Variants of a minibinder against a bacterial YCII-related domain protein

A leucine at the end of a helix stood out on the target surface, in a nonpolar patch of alanines, prolines and a valine bordered by glutamates and lysines. The target was a bacterial YCII-related domain-containing protein, and the binder was a helical minibinder of 90 residues. All structures and changes in binding were computed, and none was measured.

Target sequence: MSTVYIVILTYIKPLEEIDAAIPAHVEWLKKGYSEGIFLASGRRIPRNGGVILAKCESFASLEERLREDPFQVLKLATAEIIPFEPSMKTELLDSVF

Starting binder sequence: SNNDSEADIKEFVEYIEEARELARGSKKARWYIKVLKRYAKKAKSPKVAYLLAKMALQIIEESKDKKVVKKAKKLRKKVEKLAKKIKARQ

Predicted complex (target, then binder):
Amino acid sequence: MSTVYIVILTYIKPLEEIDAAIPAHVEWLKKGYSEGIFLASGRRIPRNGGVILAKCESFASLEERLREDPFQVLKLATAEIIPFEPSMKTELLDSVF
Amino acid sequence: SNNDSEADIKEFVEYIEEARELARGSKKARWYIKVLKRYAKKAKSPKVAYLLAKMALQIIEESKDKKVVKKAKKLRKKVEKLAKKIKARQ
């Protein structure tokens, strides 16, 4: 029922502006973690954005949540959402999805 | 110079609080600006506080209330004037 999502964030402003907003972005991330929506997140390598792993009821619900991300509100990054159905996974993830 | 930097950061924080007061008609805008203020208070340089103040202004200038936008633009002038003053000291 719940689909798993990869969210790819790509920075569109200089890193200095991104860095100034990261604390606000992290506050928003914490809300997603506390609600059980976000499973993992981190910085891309090389540093041109971030990735969020999410388990969410729908694509539209995730879109609405992303619209409230300070990186989106402040137009600092774009977001791409890639839904997938995990057909293979390690046993460590059996309790997760 | 350390005292100048701390005073400059404090002044930017005061401008962010003014932006938060202008946002009293929007809970979302107030939340974003509150977070920006918290981190501006912790800023290690006036430049970081300046960037956070500009972000607060960006949020409030998107208000649908034209009176709020007009006041926000006046506040932006204060923020940019302080930034110009800081640059002139360097």
């Amino acid at each position: 029922m719940s689909t798993v999502y990869i969210v790819i964030l790509t920075y569109i402003k200089p890193l200095e502006e991104i860095d100034a907003a990261i604390p606000a972005h992290v506050e928003w991330l914490k809300k997603g973690y506390s609600e059980g929506i976000f499973l993992a997140s981190g910085r891309r390598i090389p540093r041109n954005g971030g990735v969020i792993l999410a388990k969410c009821e729908s694509f539209a619900s995730l879109e609405e949540r992303l619209r409230e991300d300070p990186f989106q509100v402040l137009k600092l990054a774009t977001a791409e959402i890639i839904p997938f159905e995990p057909s293979m996974k390690t046993e460590l993830l059996d309790s997760v999805f | 110079s350390n005292n100048d930097s701390e005073a400059d950061i404090k002044e930017f924080v005061e401008y962010i609080e003014e932006a938060r007061e202008l946002a009293r008609g929007s809970k979302k805008a107030r939340w974003y600006i509150k977070v920006l203020k918290r981190y501006a208070k912790k800023a290690k340089s006036p430049k970081v506080a300046y960037l956070l103040a500009k972000m607060a202004l960006q949020i409030i200038e998107e208000s649908k209330d034209k009176k709020v936008v007009k006041k926000a633009k006046k506040l932006r002038k204060k923020v940019e004037k302080l930034a110009k003053k800081i640059k002139a000291r360097q």

That leucine, target L74, lay against M55, Q58 and I59 of the binder's third helix, which also covered target A20 and A21. The binder's second helix crossed target P23, A24, P70 and V73. Around the edge, binder K28, R38, K47 and E62 formed salt bridges with target E68, E27, E16 and K75, respectively. Each variant was made from the best binder so far, called the reference, and compared with it. The starting design was the first reference.

1. R to K at position 38 and Q to A at position 58 gave a far poorer predicted binder, and neither was kept. In the reference, R38 paired with target E27, while Q58 rested on target L74 and hydrogen-bonded to its backbone. The variant could not be placed reliably on the target. Lysine keeps the charge with less reach, and an alanine side chain cannot hydrogen-bond, so either mutation could have been responsible.

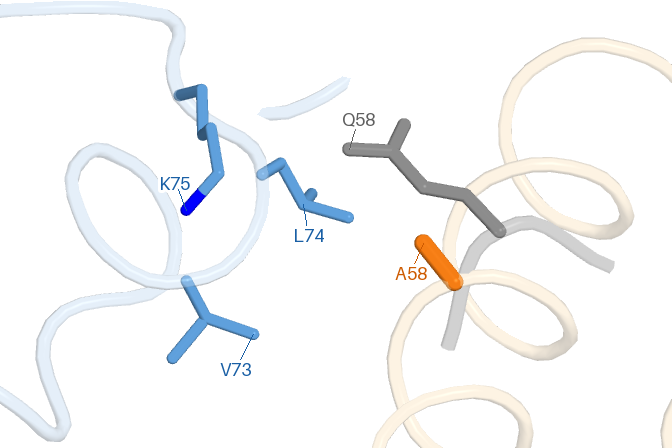
Q to A at binder position 58, with the old side chain in gray, the new one in orange and target V73, L74 and K75 in blue. In every panel, a dashed line is a polar contact in that particular model; some don't hold up in repeat predictions, and the text doesn't count them.

2. With V to Q at position 35 and M to Y at position 55, predicted affinity fell steeply, and the reference stood. Binder V35 had touched target A24 and E27, and M55 had lain among target E17, A21 and L74. No dependable complex emerged. Glutamine put a polar group over a largely nonpolar surface, and tyrosine replaced a flexible chain with a rigid ring, but their effects were not separated.

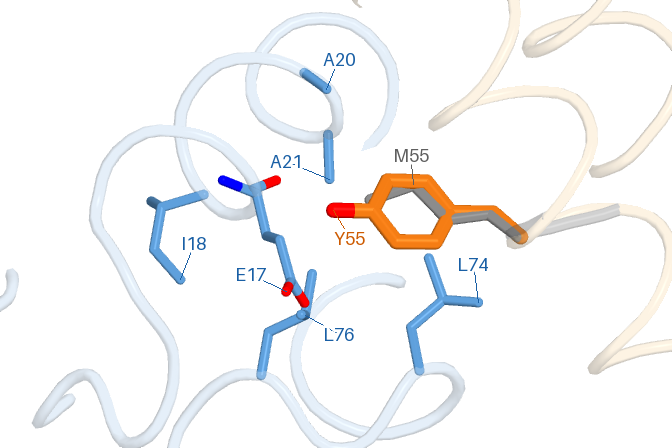
M to Y at binder position 55, overlaid on the reference pose near target E17, A21, L74 and L76.

3. K to R at position 28, together with M to A at position 55, was predicted to be strongly deleterious and was dropped. Binder K28 had formed a salt bridge with target E68, which arginine could in principle preserve. Alanine, however, is too short to span target A21 and L74 as methionine had. Lost packing was a plausible cause, although the variant's binding mode was too uncertain to confirm it.

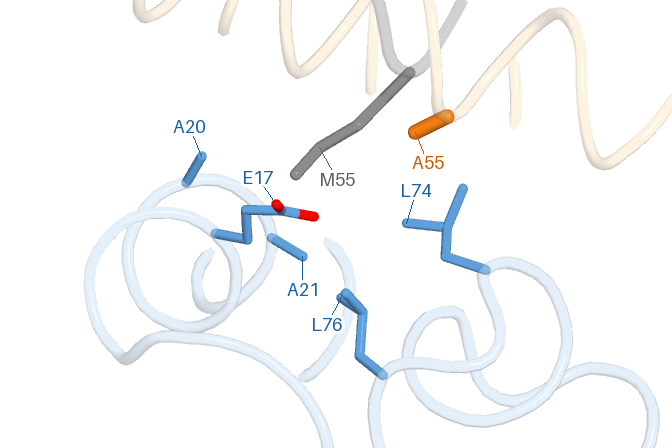
M to A at binder position 55, with target E17, A20, A21, L74 and L76.

4. W to R at position 31 lowered predicted affinity greatly, leaving the reference unchanged. The tryptophan, on the second helix, had leaned against target E27 and K31. The arginine variant had no trustworthy placement. Losing the broad ring, or bringing a positive charge near target K31, may have been costly in this sequence.

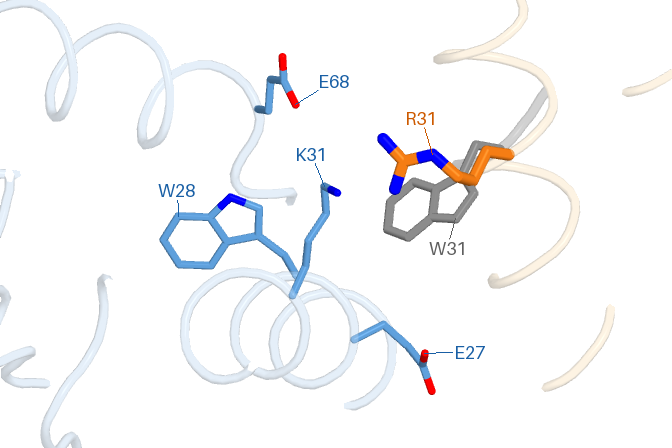
W to R at binder position 31, with target E27, W28, K31 and E68.

5. R to P at position 38 and Y to F at position 39 were predicted to be very harmful, and both were set aside. Both original residues had engaged target E27, R38 through its charge and Y39 through a hydrogen bond, and Y39 also lay on target P23. The bound arrangement became uncertain. Neither new side chain could supply those polar interactions, and proline may also have distorted the second helix.

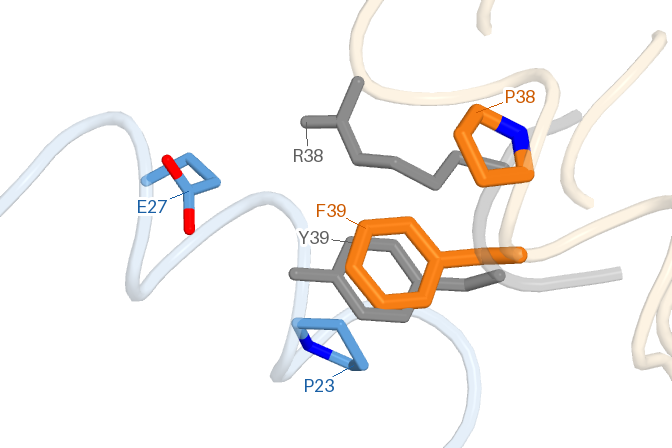
R to P at binder position 38 and Y to F at position 39, with target P23 and E27.

6. I to L at position 59 gave a better predicted binder, which became the reference. Both side chains sat against target L74 from the third helix. Elsewhere, binder Y39 gained packing against target E27, while binder W31, K47 and Q58 lost their packing against target E27, E16 and L74, respectively. These shifts did not clearly explain the gain. Leucine branches farther from the backbone and generally suits a helix better, which may have helped.

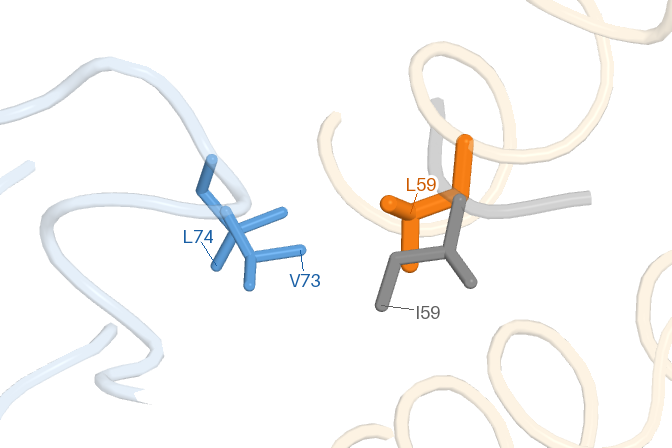
I to L at binder position 59, beside target V73 and L74.

7. After Y to F at position 32 and L to F at position 51, predicted affinity fell sharply, so the reference was retained. Binder Y32 had covered target P70 and V73 and hydrogen-bonded to the backbone of E68. Binder L51 had fitted against target E16, E17 and A20. With no reliable model of the variant bound, both the missing hydroxyl at 32 and the larger ring at 51 remained possible causes.

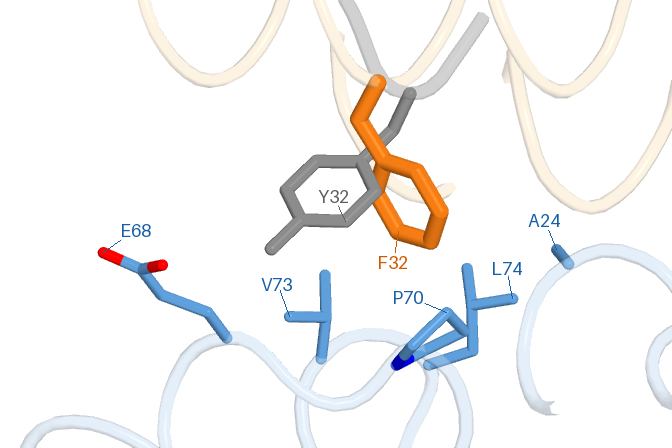
Y to F at binder position 32, with target A24, E68, P70, V73 and L74.

8. R to Y at position 38 and E to D at position 62 made a much poorer predicted binder and were not carried forward. The original residues had formed salt bridges with target E27 and K75, and the variant found no convincing position. Tyrosine removed the charge facing E27, while the shorter aspartate may have fallen short of K75.

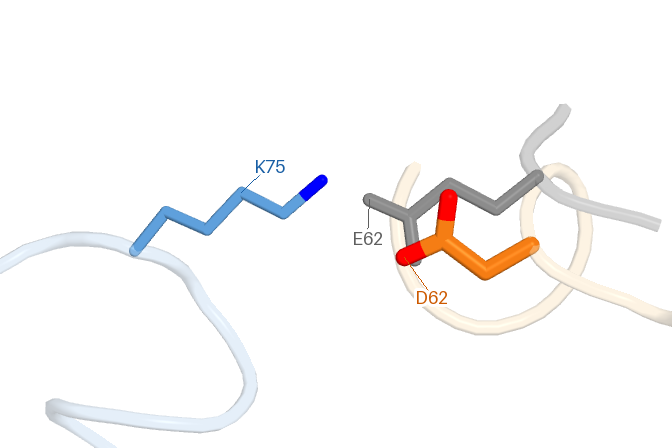
E to D at binder position 62, with target K75.

9. M to F at position 55, combined with Q to Y at position 58, was predicted to be highly deleterious and was discarded. Binder M55 had reached across target E17, A21 and L74, and Q58 had bonded to the L74 backbone. The new contacts could not be established. Two aromatic rings about a helical turn apart may have crowded this part of the site.

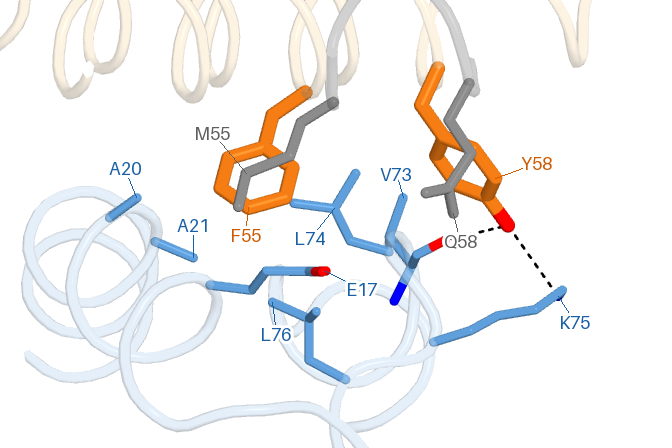
M to F at binder position 55 and Q to Y at position 58, near target E17, A21, L74 and K75.

10. With S to D at position 26 and W to R at position 31, predicted affinity rose greatly, and this variant became the reference. Binder W31 had no longer held any consistent contact, whereas R31 formed a salt bridge with target E68. Position 26, in a loop, made no lasting target contact as either residue. The same arginine had fared badly in variant 4, so its effect appeared to depend on D26, L59 or both. Aspartate might have steadied the start of the second helix, but neither mutation could be credited alone.

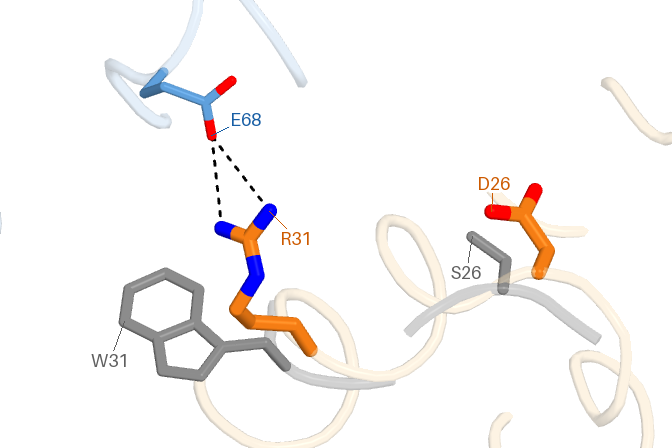
S to D at binder position 26 and W to R at position 31, with target E68.

11. L to Y at position 36 and E to Y at position 62 were predicted to be severely harmful, and the reference stayed. Binder L36 had touched target L74, and E62 had paired with target K75. The modelled complex was unreliable. Tyrosine may have been too bulky at 36, and at 62 it lacked the charge needed for the salt bridge.

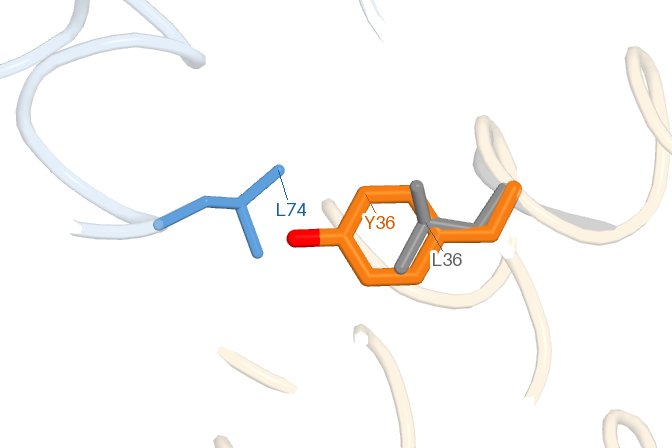
L to Y at binder position 36, overlaid on the reference pose beside target L74.

12. K to M at position 28 produced a far poorer predicted binder and was not kept. The lysine had shared target E68 with binder R31, and the variant had no well-defined binding mode. Methionine is similar in length but uncharged, which suggested that the charge at 28 mattered even with R31 nearby.

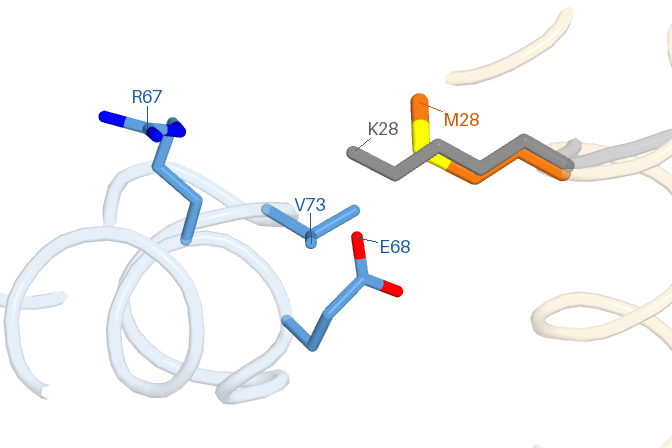
K to M at binder position 28, overlaid on the reference pose with target R67, E68 and V73.

13. K to A at position 10 and V to I at position 35 were predicted to be beneficial, and both entered the reference. Position 10, on the first helix, had no regular contact with the target before or after. Binder I35 rested on target A24, as valine had. The extra carbon may have filled the space over that small alanine, or A10 may have stabilized its helix. The contacts did not distinguish these explanations.

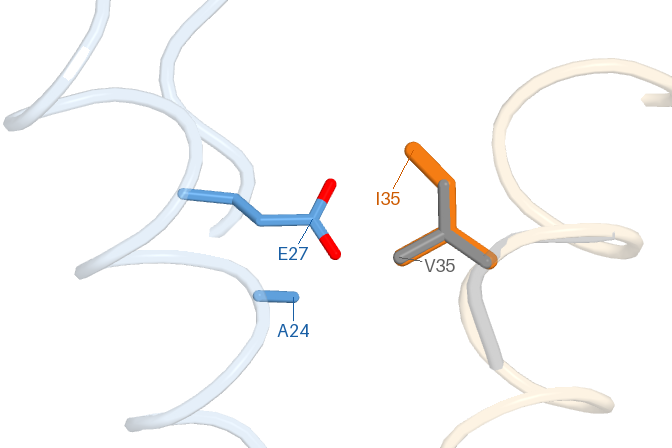
V to I at binder position 35, with target A24 and E27.

14. L to H at position 51 caused a large fall in predicted affinity, so leucine stayed. Histidine still reached target E16 and E17 but lost the leucine's contact with target A20. A flat, polar ring probably covered that nonpolar spot less well than a branched aliphatic chain.

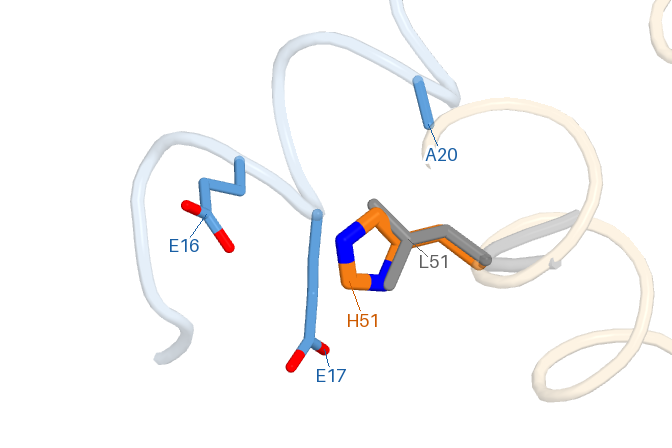
L to H at binder position 51, with target E16, E17 and A20.

15. K to R at position 47 with V to W at position 48 gave a much poorer predicted binder, and the reference held. Binder K47 had paired with target E16, while V48 had only grazed target A20. The variant's placement was unresolved. Arginine preserved the charge, so crowding by tryptophan seemed the likelier cause, though it was not tested alone.

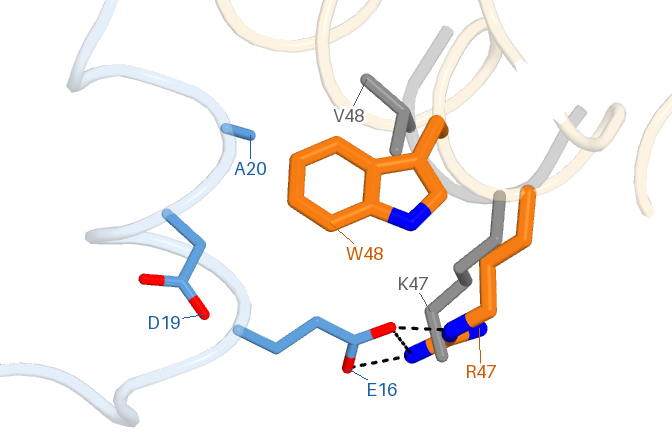
K to R at binder position 47 and V to W at position 48, with target E16, D19 and A20.

16. L to V at position 51 was predicted to be strongly deleterious and was not retained. Leucine had spanned target E16, E17 and A20, and no credible complex was obtained with valine. Being nonpolar was apparently not enough, perhaps because valine is shorter and less suited to a helix. Together with the histidine and phenylalanine variants, this pointed to a preference for leucine's size and shape.

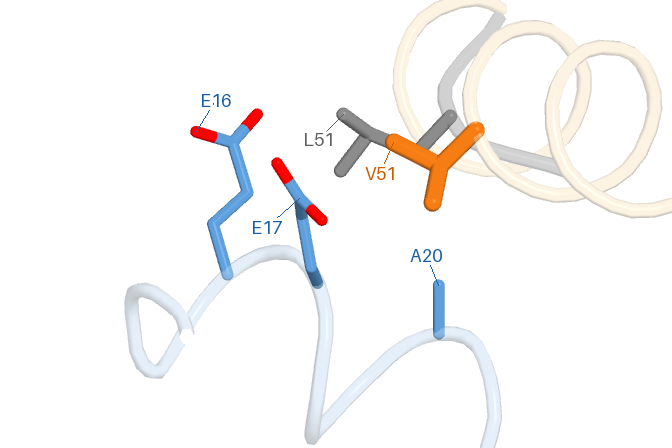
L to V at binder position 51, with target E16, E17 and A20.

The best design overall was variant 13, a far better predicted binder than the start, with a confidently modelled interface. It carried K to A at position 10, S to D at position 26, W to R at position 31, V to I at position 35 and I to L at position 59.

Final binder sequence: SNNDSEADIAEFVEYIEEARELARGDKKARRYIKILKRYAKKAKSPKVAYLLAKMALQLIEESKDKKVVKKAKKLRKKVEKLAKKIKARQ

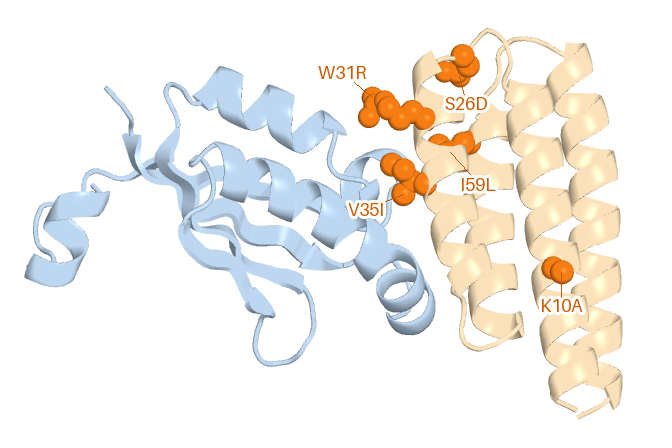
The final complex, with the target in pale blue, the binder in pale orange and the side chains that differ from the start as orange spheres.

The predictions favored a center of medium-sized aliphatic side chains. Binder L36, M55 and L59 gathered around target L74, L51 and L52 covered target A20, and I35 covered target A24. Beside them, binder Y32 and Y39 lay on target prolines and hydrogen-bonded to target E68 and E27, while binder Q58 bonded to the backbone of target L74. At the rim, the favored design matched charges, with binder K28 and R31 facing target E68, R38 facing E27, K47 facing E16 and E62 facing K75. Binder R31 was favored only in the company of D26 and L59.

The clearest things to avoid, from single mutations, were losing the charge at binder position 28 and placing histidine or valine at 51. Paired mutations argued less directly against aromatic rings at 36, 48, 51, 55 and 58, alanine at 55 or 58, glutamine at 35, loss of the hydroxyls at 32 and 39, and replacement of R38 or E62. Overall, the predictions favored close aliphatic packing on the nonpolar patch, with the surrounding hydrogen bonds and salt bridges intact.